Recognition of a small ubiquitin-related modifier by a minibinder

A lone phenylalanine stood out among the lysines and alanines of the site, where strands lay beside a helix. The target was a small ubiquitin-related modifier (SUMO) from Lophotrochozoa, and the binder was a helical protein of 92 residues.

Target sequence: MTDKETKDVKPNTDHVNLRVSNQDGSSVTFKIKKHASLKKLMNAYCAREGIDMNAVKFRFDGVPLNPEDTAADLNMEDDDTIDVFQNQTGGGLVEAC

Starting binder: SFRELLERADRRFAAIVEILEEFSKDDDMTEFVMQMVAPIEAYARGKLSFRRALEKLREIVKEEIKEVKNERNRRKLERILRLVERLLAEEQ

Computed backbone of the complex, before any changes:
Amino acid sequence: MTDKETKDVKPNTDHVNLRVSNQDGSSVTFKIKKHASLKKLMNAYCAREGIDMNAVKFRFDGVPLNPEDTAADLNMEDDDTIDVFQNQTGGGLVEAC
Amino acid sequence: SFRELLERADRRFAAIVEILEEFSKDDDMTEFVMQMVAPIEAYARGKLSFRRALEKLREIVKEEIKEVKNERNRRKLERILRLVERLLAEEQ
């Protein structure tokens, strides 16, 4: 029929599909090699959303993600979710006078 | 999917998106495709101007050309670069 959206997904131990989900419940899925740094995934997400990477934090299972981490380092599996949170720029008060 | 990307993005990206779909069948090009799709989606979502999206695509392709080992992939990358540069020239 016309059911070819998710093409021929072969059992591929080299790649993982990761869902990146924000606080609003929106998500987007990225396919990446397990041993590739997550930096490219983080950059792609921010570029897609039009946000500055410094404005957000990424977490997996509550653990902060660093750009140098890989899916393999964190034992991520297919369809796992990375959570994105806005940085809280707490109201620093200018002390003065 | 690439079909959804084409429907939401400008028709001027069509030739580039078709080549990206070809690259998506190569597991070694997965990250490159991810990087290229993001600016196109940003444009489609109103987060980036057409020119800015093209400038990002040009940067990504130029970097990938430096690292490509496969001559067939190099030719496809050079084809994308020519398409991007032509579109940028038309925007001037």

All structures were generated by a model, and effects on binding were predicted from them rather than measured. Each trial made one or two swaps in the current lead, the best binder so far, and these were carried forward only where stated.

Trial 1. The binder received histidine in place of loop residue Asp27 and aspartate in place of Glu41, in helix 3. The starting design had no reliable pose, so its contacts were unknown. The swaps made it a poorer predicted binder, and the variant had no dependable contacts to explain why.

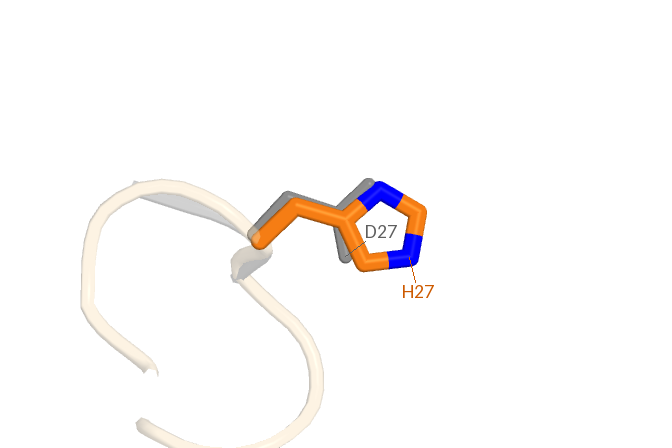
Histidine in place of binder Asp27, with no target residue in range; close-ups show old side chains gray, new ones orange and target residues blue. Only one of the repeated predictions is pictured each time, with dashes for its possible hydrogen bonds; the text counts only contacts that most of the models share.

Trial 2. Helix 3 took proline in place of Glu31 and glutamine in place of Glu41, neither with known partners. This binder was predicted to underperform the current lead. Proline can disturb a helix, but the pose remained too uncertain to assign a cause.

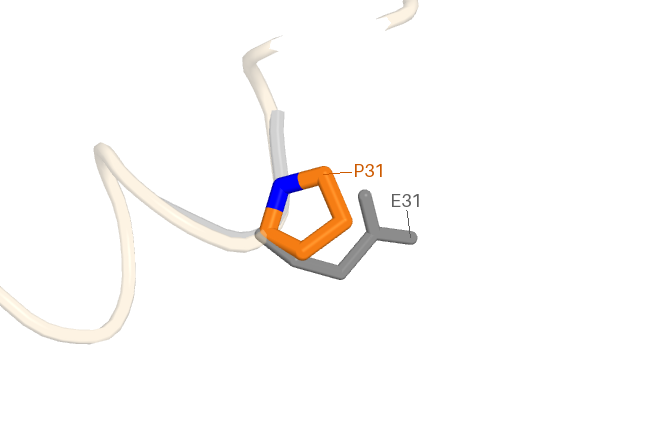
Proline in place of binder Glu31, with no target residue in range.

Trial 3. Aspartate in place of Glu31 and glycine in place of Ala38 shortened two helix 3 residues whose contacts were unknown. Checked by computation, the pair looked like a downgrade. No trustworthy pose emerged, though both new residues generally favor helices less.

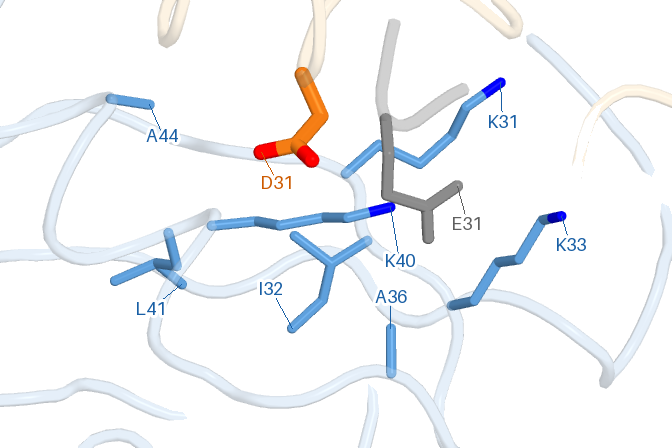
Aspartate in place of binder Glu31, with target residues including Ile32, Lys33 and Lys40.

Trial 4. Serine in place of Ala38 added a hydroxyl to helix 3 of the starting design. Binding was expected to be weaker. With neither binder reliably placed, the reason stayed open.

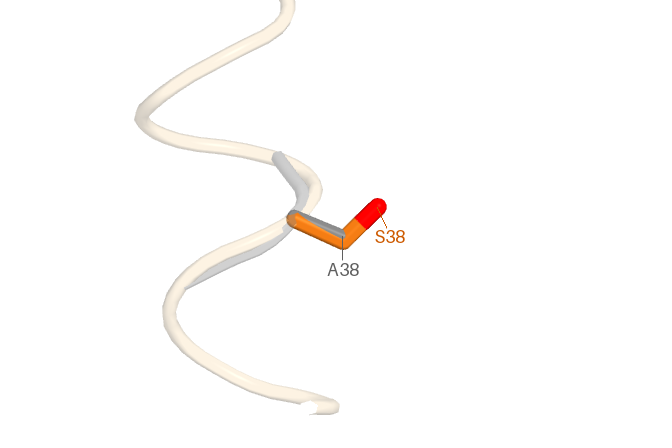
Serine in place of binder Ala38, with no target residue in range.

Trial 5. Helix 3 received lysine in place of Thr30 and glycine in place of Ala42, again without known partners. Together they made a poorer predicted binder than the current lead. No settled pose accounted for the loss.

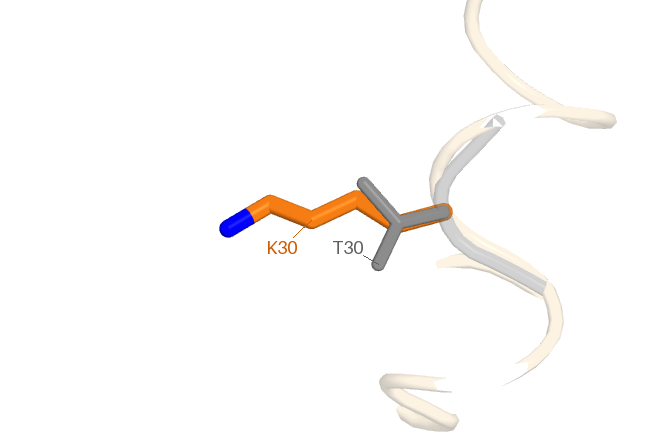
Lysine in place of binder Thr30, with no target residue in range.

Trial 6. Glycine in place of Ala42 was tried alone. This binder was predicted to outbind the starting design by a wide margin and became the current lead. A credible pose appeared, with Gly42 just grazing target Ala47 and Arg48. Removing a methyl group probably let helix 3 settle against the target helix. The contrast with trial 5 suggested that the binder's Lys30 had cancelled this benefit.

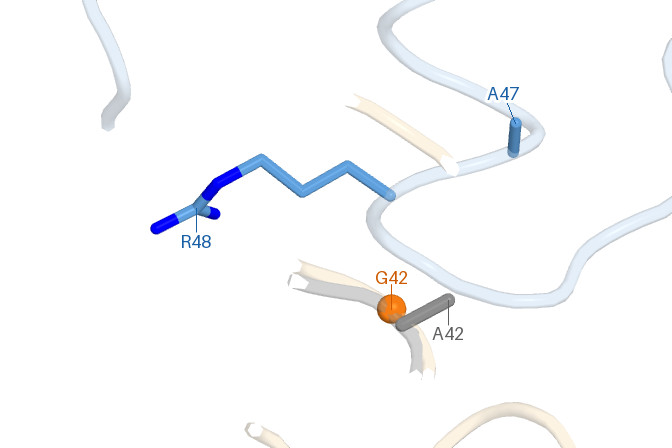
Glycine in place of binder Ala42, with target Ala47 and Arg48.

Trial 7. The binder took glutamate in place of Asp27, which had rested against target His15, and phenylalanine in place of Arg45. That helix 3 arginine had formed a salt bridge with target Glu49 and a hydrogen bond to the backbone of target Arg48. In the model, this looked like a large downgrade. Glu27 only brushed target His15 and Lys33, while Phe45 lay against Arg48 without either polar link. Those losses probably outweighed any relief of repulsion between the arginines.

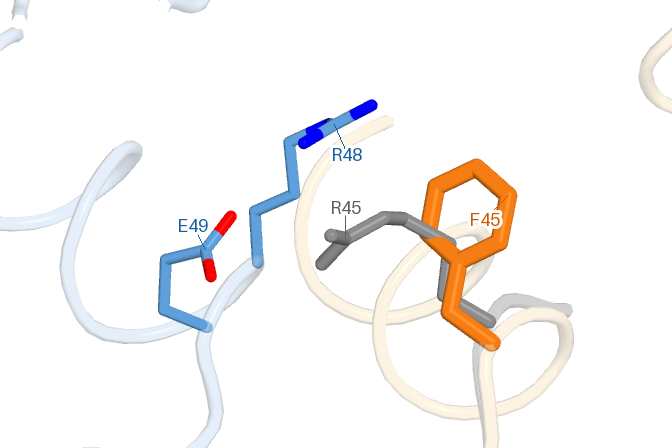
Phenylalanine in place of binder Arg45, with target Arg48 and Glu49.

Trial 8. Valine went in place of Glu31, and aspartate in place of Arg45, the partner of target Glu49. Glu31 had nestled among target Ile32, Lys33, Ala36 and Lys40, hydrogen bonding to the Lys33 backbone. Binding was expected to be far weaker, and the pose became uncertain. Valine's side chain cannot hydrogen bond and aspartate might repel Glu49, so either could have contributed.

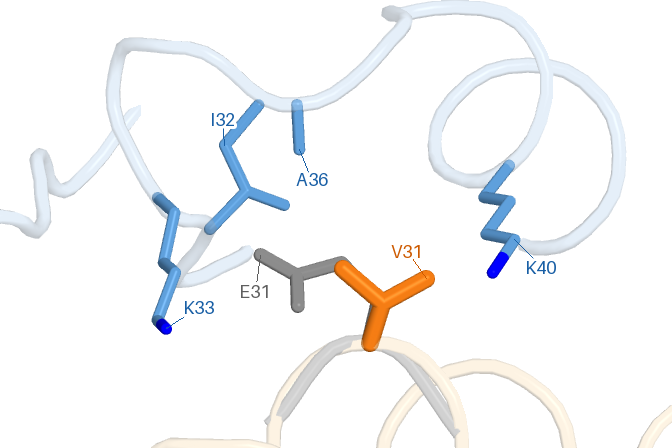
Valine in place of binder Glu31, with target Ile32, Lys33, Ala36 and Lys40.

Trial 9. Glutamate in place of Asp27, beside target His15, accompanied arginine in place of Glu41, which had formed a salt bridge with target Arg48. The swaps made a much poorer predicted binder than the current lead. No reliable pose survived, plausibly because a positive charge now faced Arg48, although the loop swap may have shared the blame.

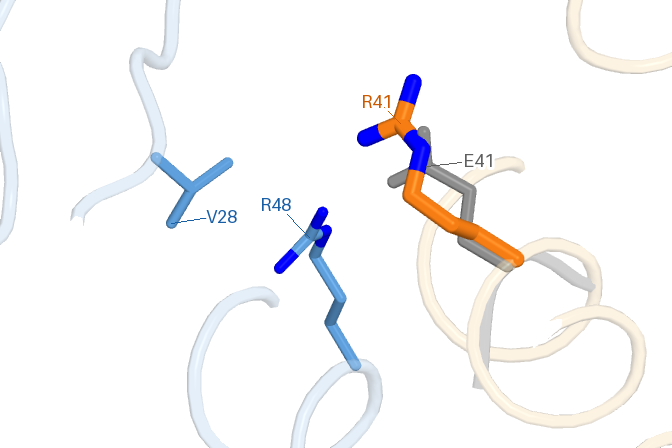
Arginine in place of binder Glu41, with target Val28 and Arg48.

Trial 10. Arginine went in place of Thr30, which had hydrogen bonded to target His15 and touched target Lys31. This binder was predicted to fall far short of the current lead. Its placement became doubtful, suggesting that the long, charged side chain fitted poorly among the neighbors it had in this design.

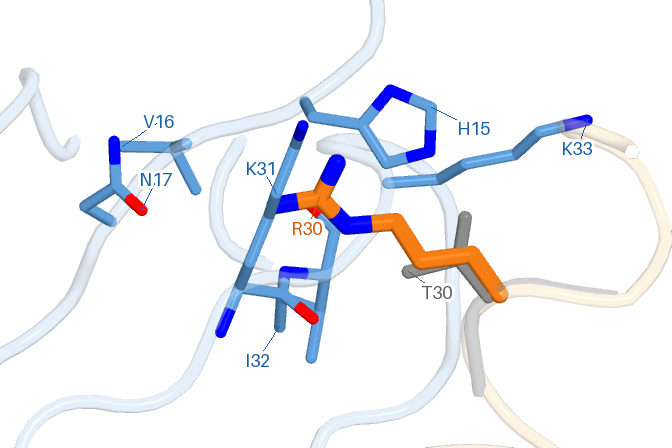
Arginine in place of binder Thr30, with target residues including His15, Lys31 and Ile32.

Trial 11. Glutamine in place of Glu31 neutralized the residue bonded to the backbone of target Lys33, while histidine in place of Gly42 added a ring near target Ala47 and Arg48. Computationally, this looked like a severe downgrade. The pose was no longer dependable, perhaps through crowding at position 42, lost attraction to the target lysines, or both.

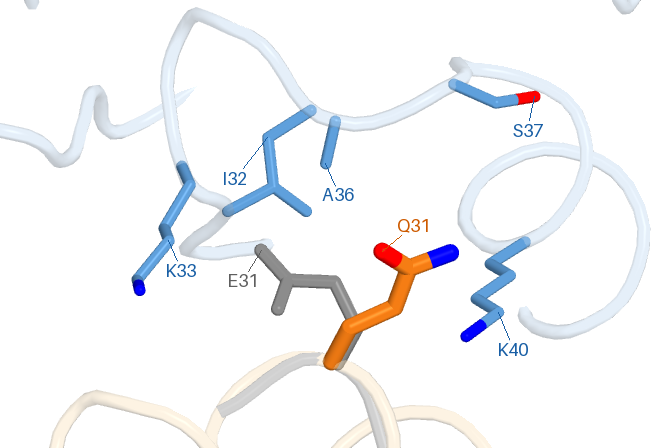
Glutamine in place of binder Glu31, with target residues including Lys33, Ala36 and Lys40.

Trial 12. Serine went in place of Asn70, a loop residue without persistent target contacts. Binding was expected to be about the same. Serine found no lasting partner either, which probably explained the indifference, and the current lead stood.

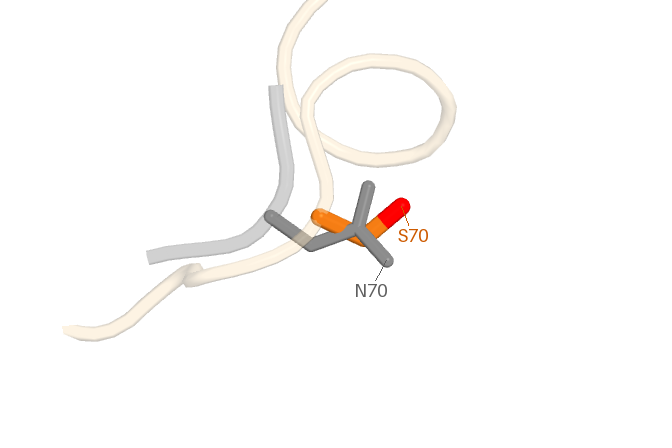
Serine in place of binder Asn70, with no target residue in range.

Trial 13. The binder received alanine in place of Ser24, a helix 2 residue with no regular target partner, and arginine in place of Lys47, a loop residue touching target Glu49. The pair made a poorer predicted binder than the current lead. Ala24 remained unengaged and Arg47 gained a salt bridge with Glu49, so the contacts did not explain the decline.

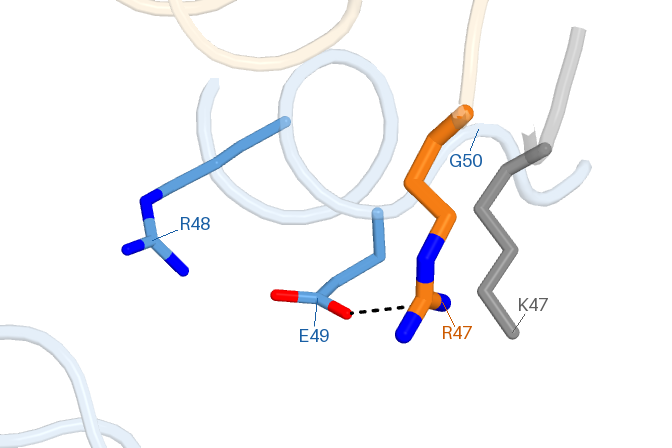
Arginine in place of binder Lys47, with target Arg48, Glu49 and Gly50.

Trial 14. Helix 3 took threonine in place of Pro39, which had leaned on target Ala47, and alanine in place of Glu41, the partner of target Arg48. This binder was predicted to underperform the current lead badly and could not be reliably placed. Losing the salt bridge was a likely cause, though neither swap was tested alone.

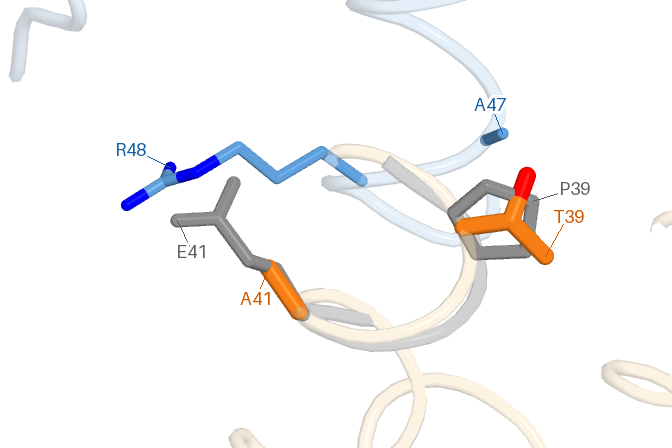
Threonine in place of binder Pro39 and alanine in place of Glu41, with target Ala47 and Arg48.

Trial 15. Glutamine in place of Glu59 removed a helix 4 charge that had no sustained contact with the target. Checked by computation, it looked like a major downgrade. Glutamine made no such contact either, leaving the result unexplained.

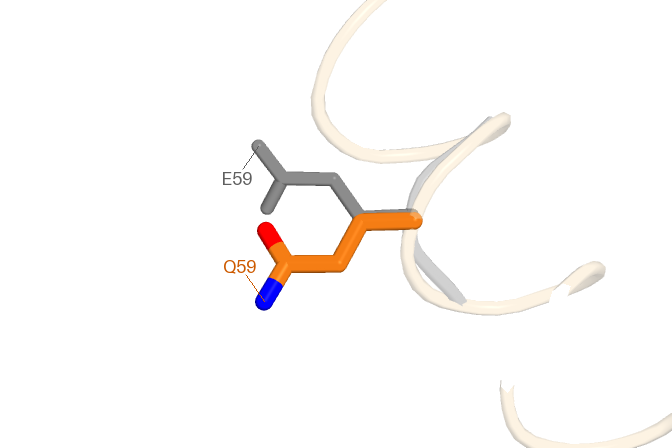
Glutamine in place of binder Glu59, with no target residue in range.

Trial 16. Leucine in place of Glu31 and glutamine in place of Glu41 removed the acids that had met target Lys33 and Arg48, respectively. Binding was expected to be much weaker. No convincing pose remained, possibly because two polar anchors of helix 3 were compromised at once.

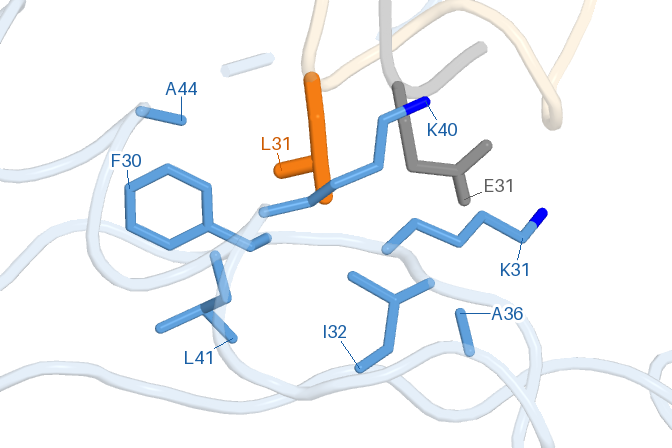
Leucine in place of binder Glu31, with target residues including Phe30, Ile32 and Lys40.

Trial 17. Helix 3 received alanine in place of Pro39, which lay against target Ala47, and methionine in place of Ala44, which had no consistent target contact. The swaps made a better predicted binder, and both passed into the current lead. Ala39 only skimmed Ala47, and Met44 stayed unengaged. Elsewhere, binder Glu64 gained a salt bridge with target Lys40, while binder Thr30 and Glu41 lost their packing against target Lys31 and Arg48, respectively. Removing proline may have relaxed the helix and reseated the binder, but methionine's share could not be separated.

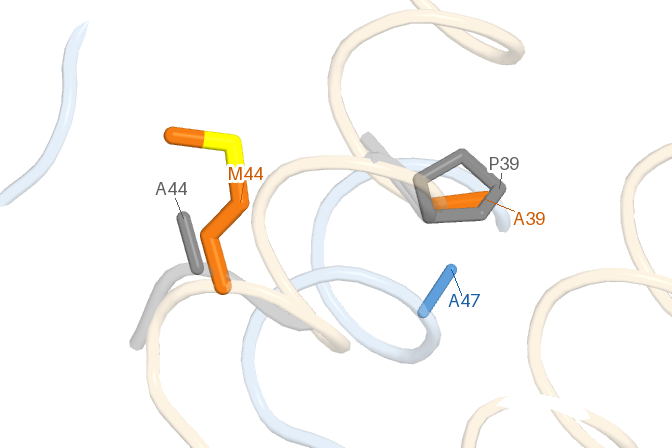
Alanine in place of binder Pro39 and methionine in place of Ala44, with target Ala47.

Trial 18. Helix 3 took arginine in place of Thr30, still hydrogen bonded to target His15, and isoleucine in place of Met34, which had touched target Phe30, Lys40, Leu41 and Ala44. This binder was predicted to outbind the current lead and replaced it. Arg30 lay along target His15 and Ile32 and hydrogen bonded to the backbone of target Lys31, while Ile34 kept only the Phe30 contact. Binder Asp27 gained hydrogen bonds to target His15 and Lys33, and binder Asp28 lost its salt bridge with Lys33. Given trial 10, arginine's value apparently depended on context: the shorter isoleucine, or the swaps of trial 17, may have made room for it.

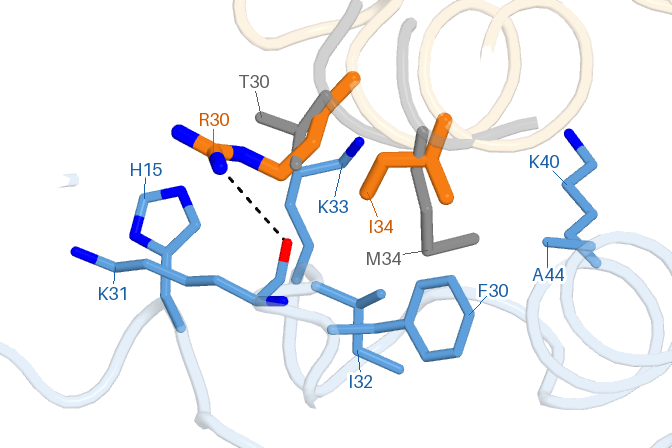
Arginine in place of binder Thr30 and isoleucine in place of Met34, with target residues including His15, Phe30, Lys31 and Ile32.

The best design came from trial 18 and differed from the start by Arg30, Ile34, Ala39, Gly42 and Met44. It was predicted to bind far better than the starting design, through a confidently modelled interface.

Final binder: SFRELLERADRRFAAIVEILEEFSKDDDMREFVIQMVAAIEGYMRGKLSFRRALEKLREIVKEEIKEVKNERNRRKLERILRLVERLLAEEQ

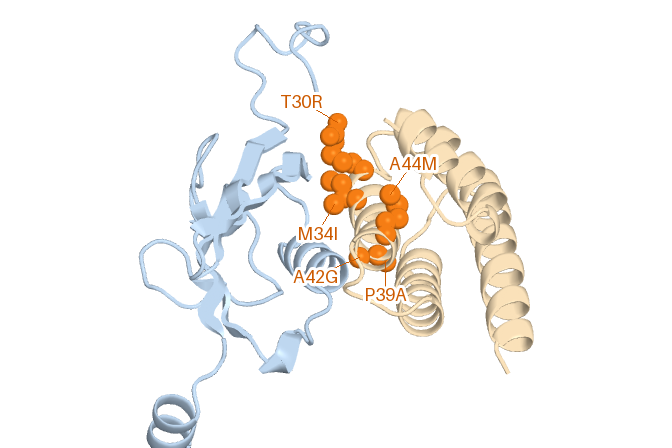
The final complex, with the target pale blue, the binder pale orange and side chains that differ from the start as orange spheres.

The predictions favored a binder helix that spanned the target's strands and helix with complementary charges. Binder Glu31 met target Lys33, Glu41 met target Arg48, and Arg45 met target Glu49, while Glu64 and Glu67 reached target Lys40 from helix 4. In the middle, hydrophobic Ile34 touched target Phe30 and polar Gln35 hydrogen bonded to target Asn43. Binder Asp27 and Arg30 supplied hydrogen bonds at the strands. Against the target helix, the preferred binder residues were small: alanine at 38 and 39 and, most clearly, glycine at 42.

The predictions disfavored every variant that replaced binder Glu31, Glu41 or Arg45, although each carried two swaps. They also disfavored serine at 38, glutamine at 59, and a long positive side chain at 30 without the accompanying changes in helix 3.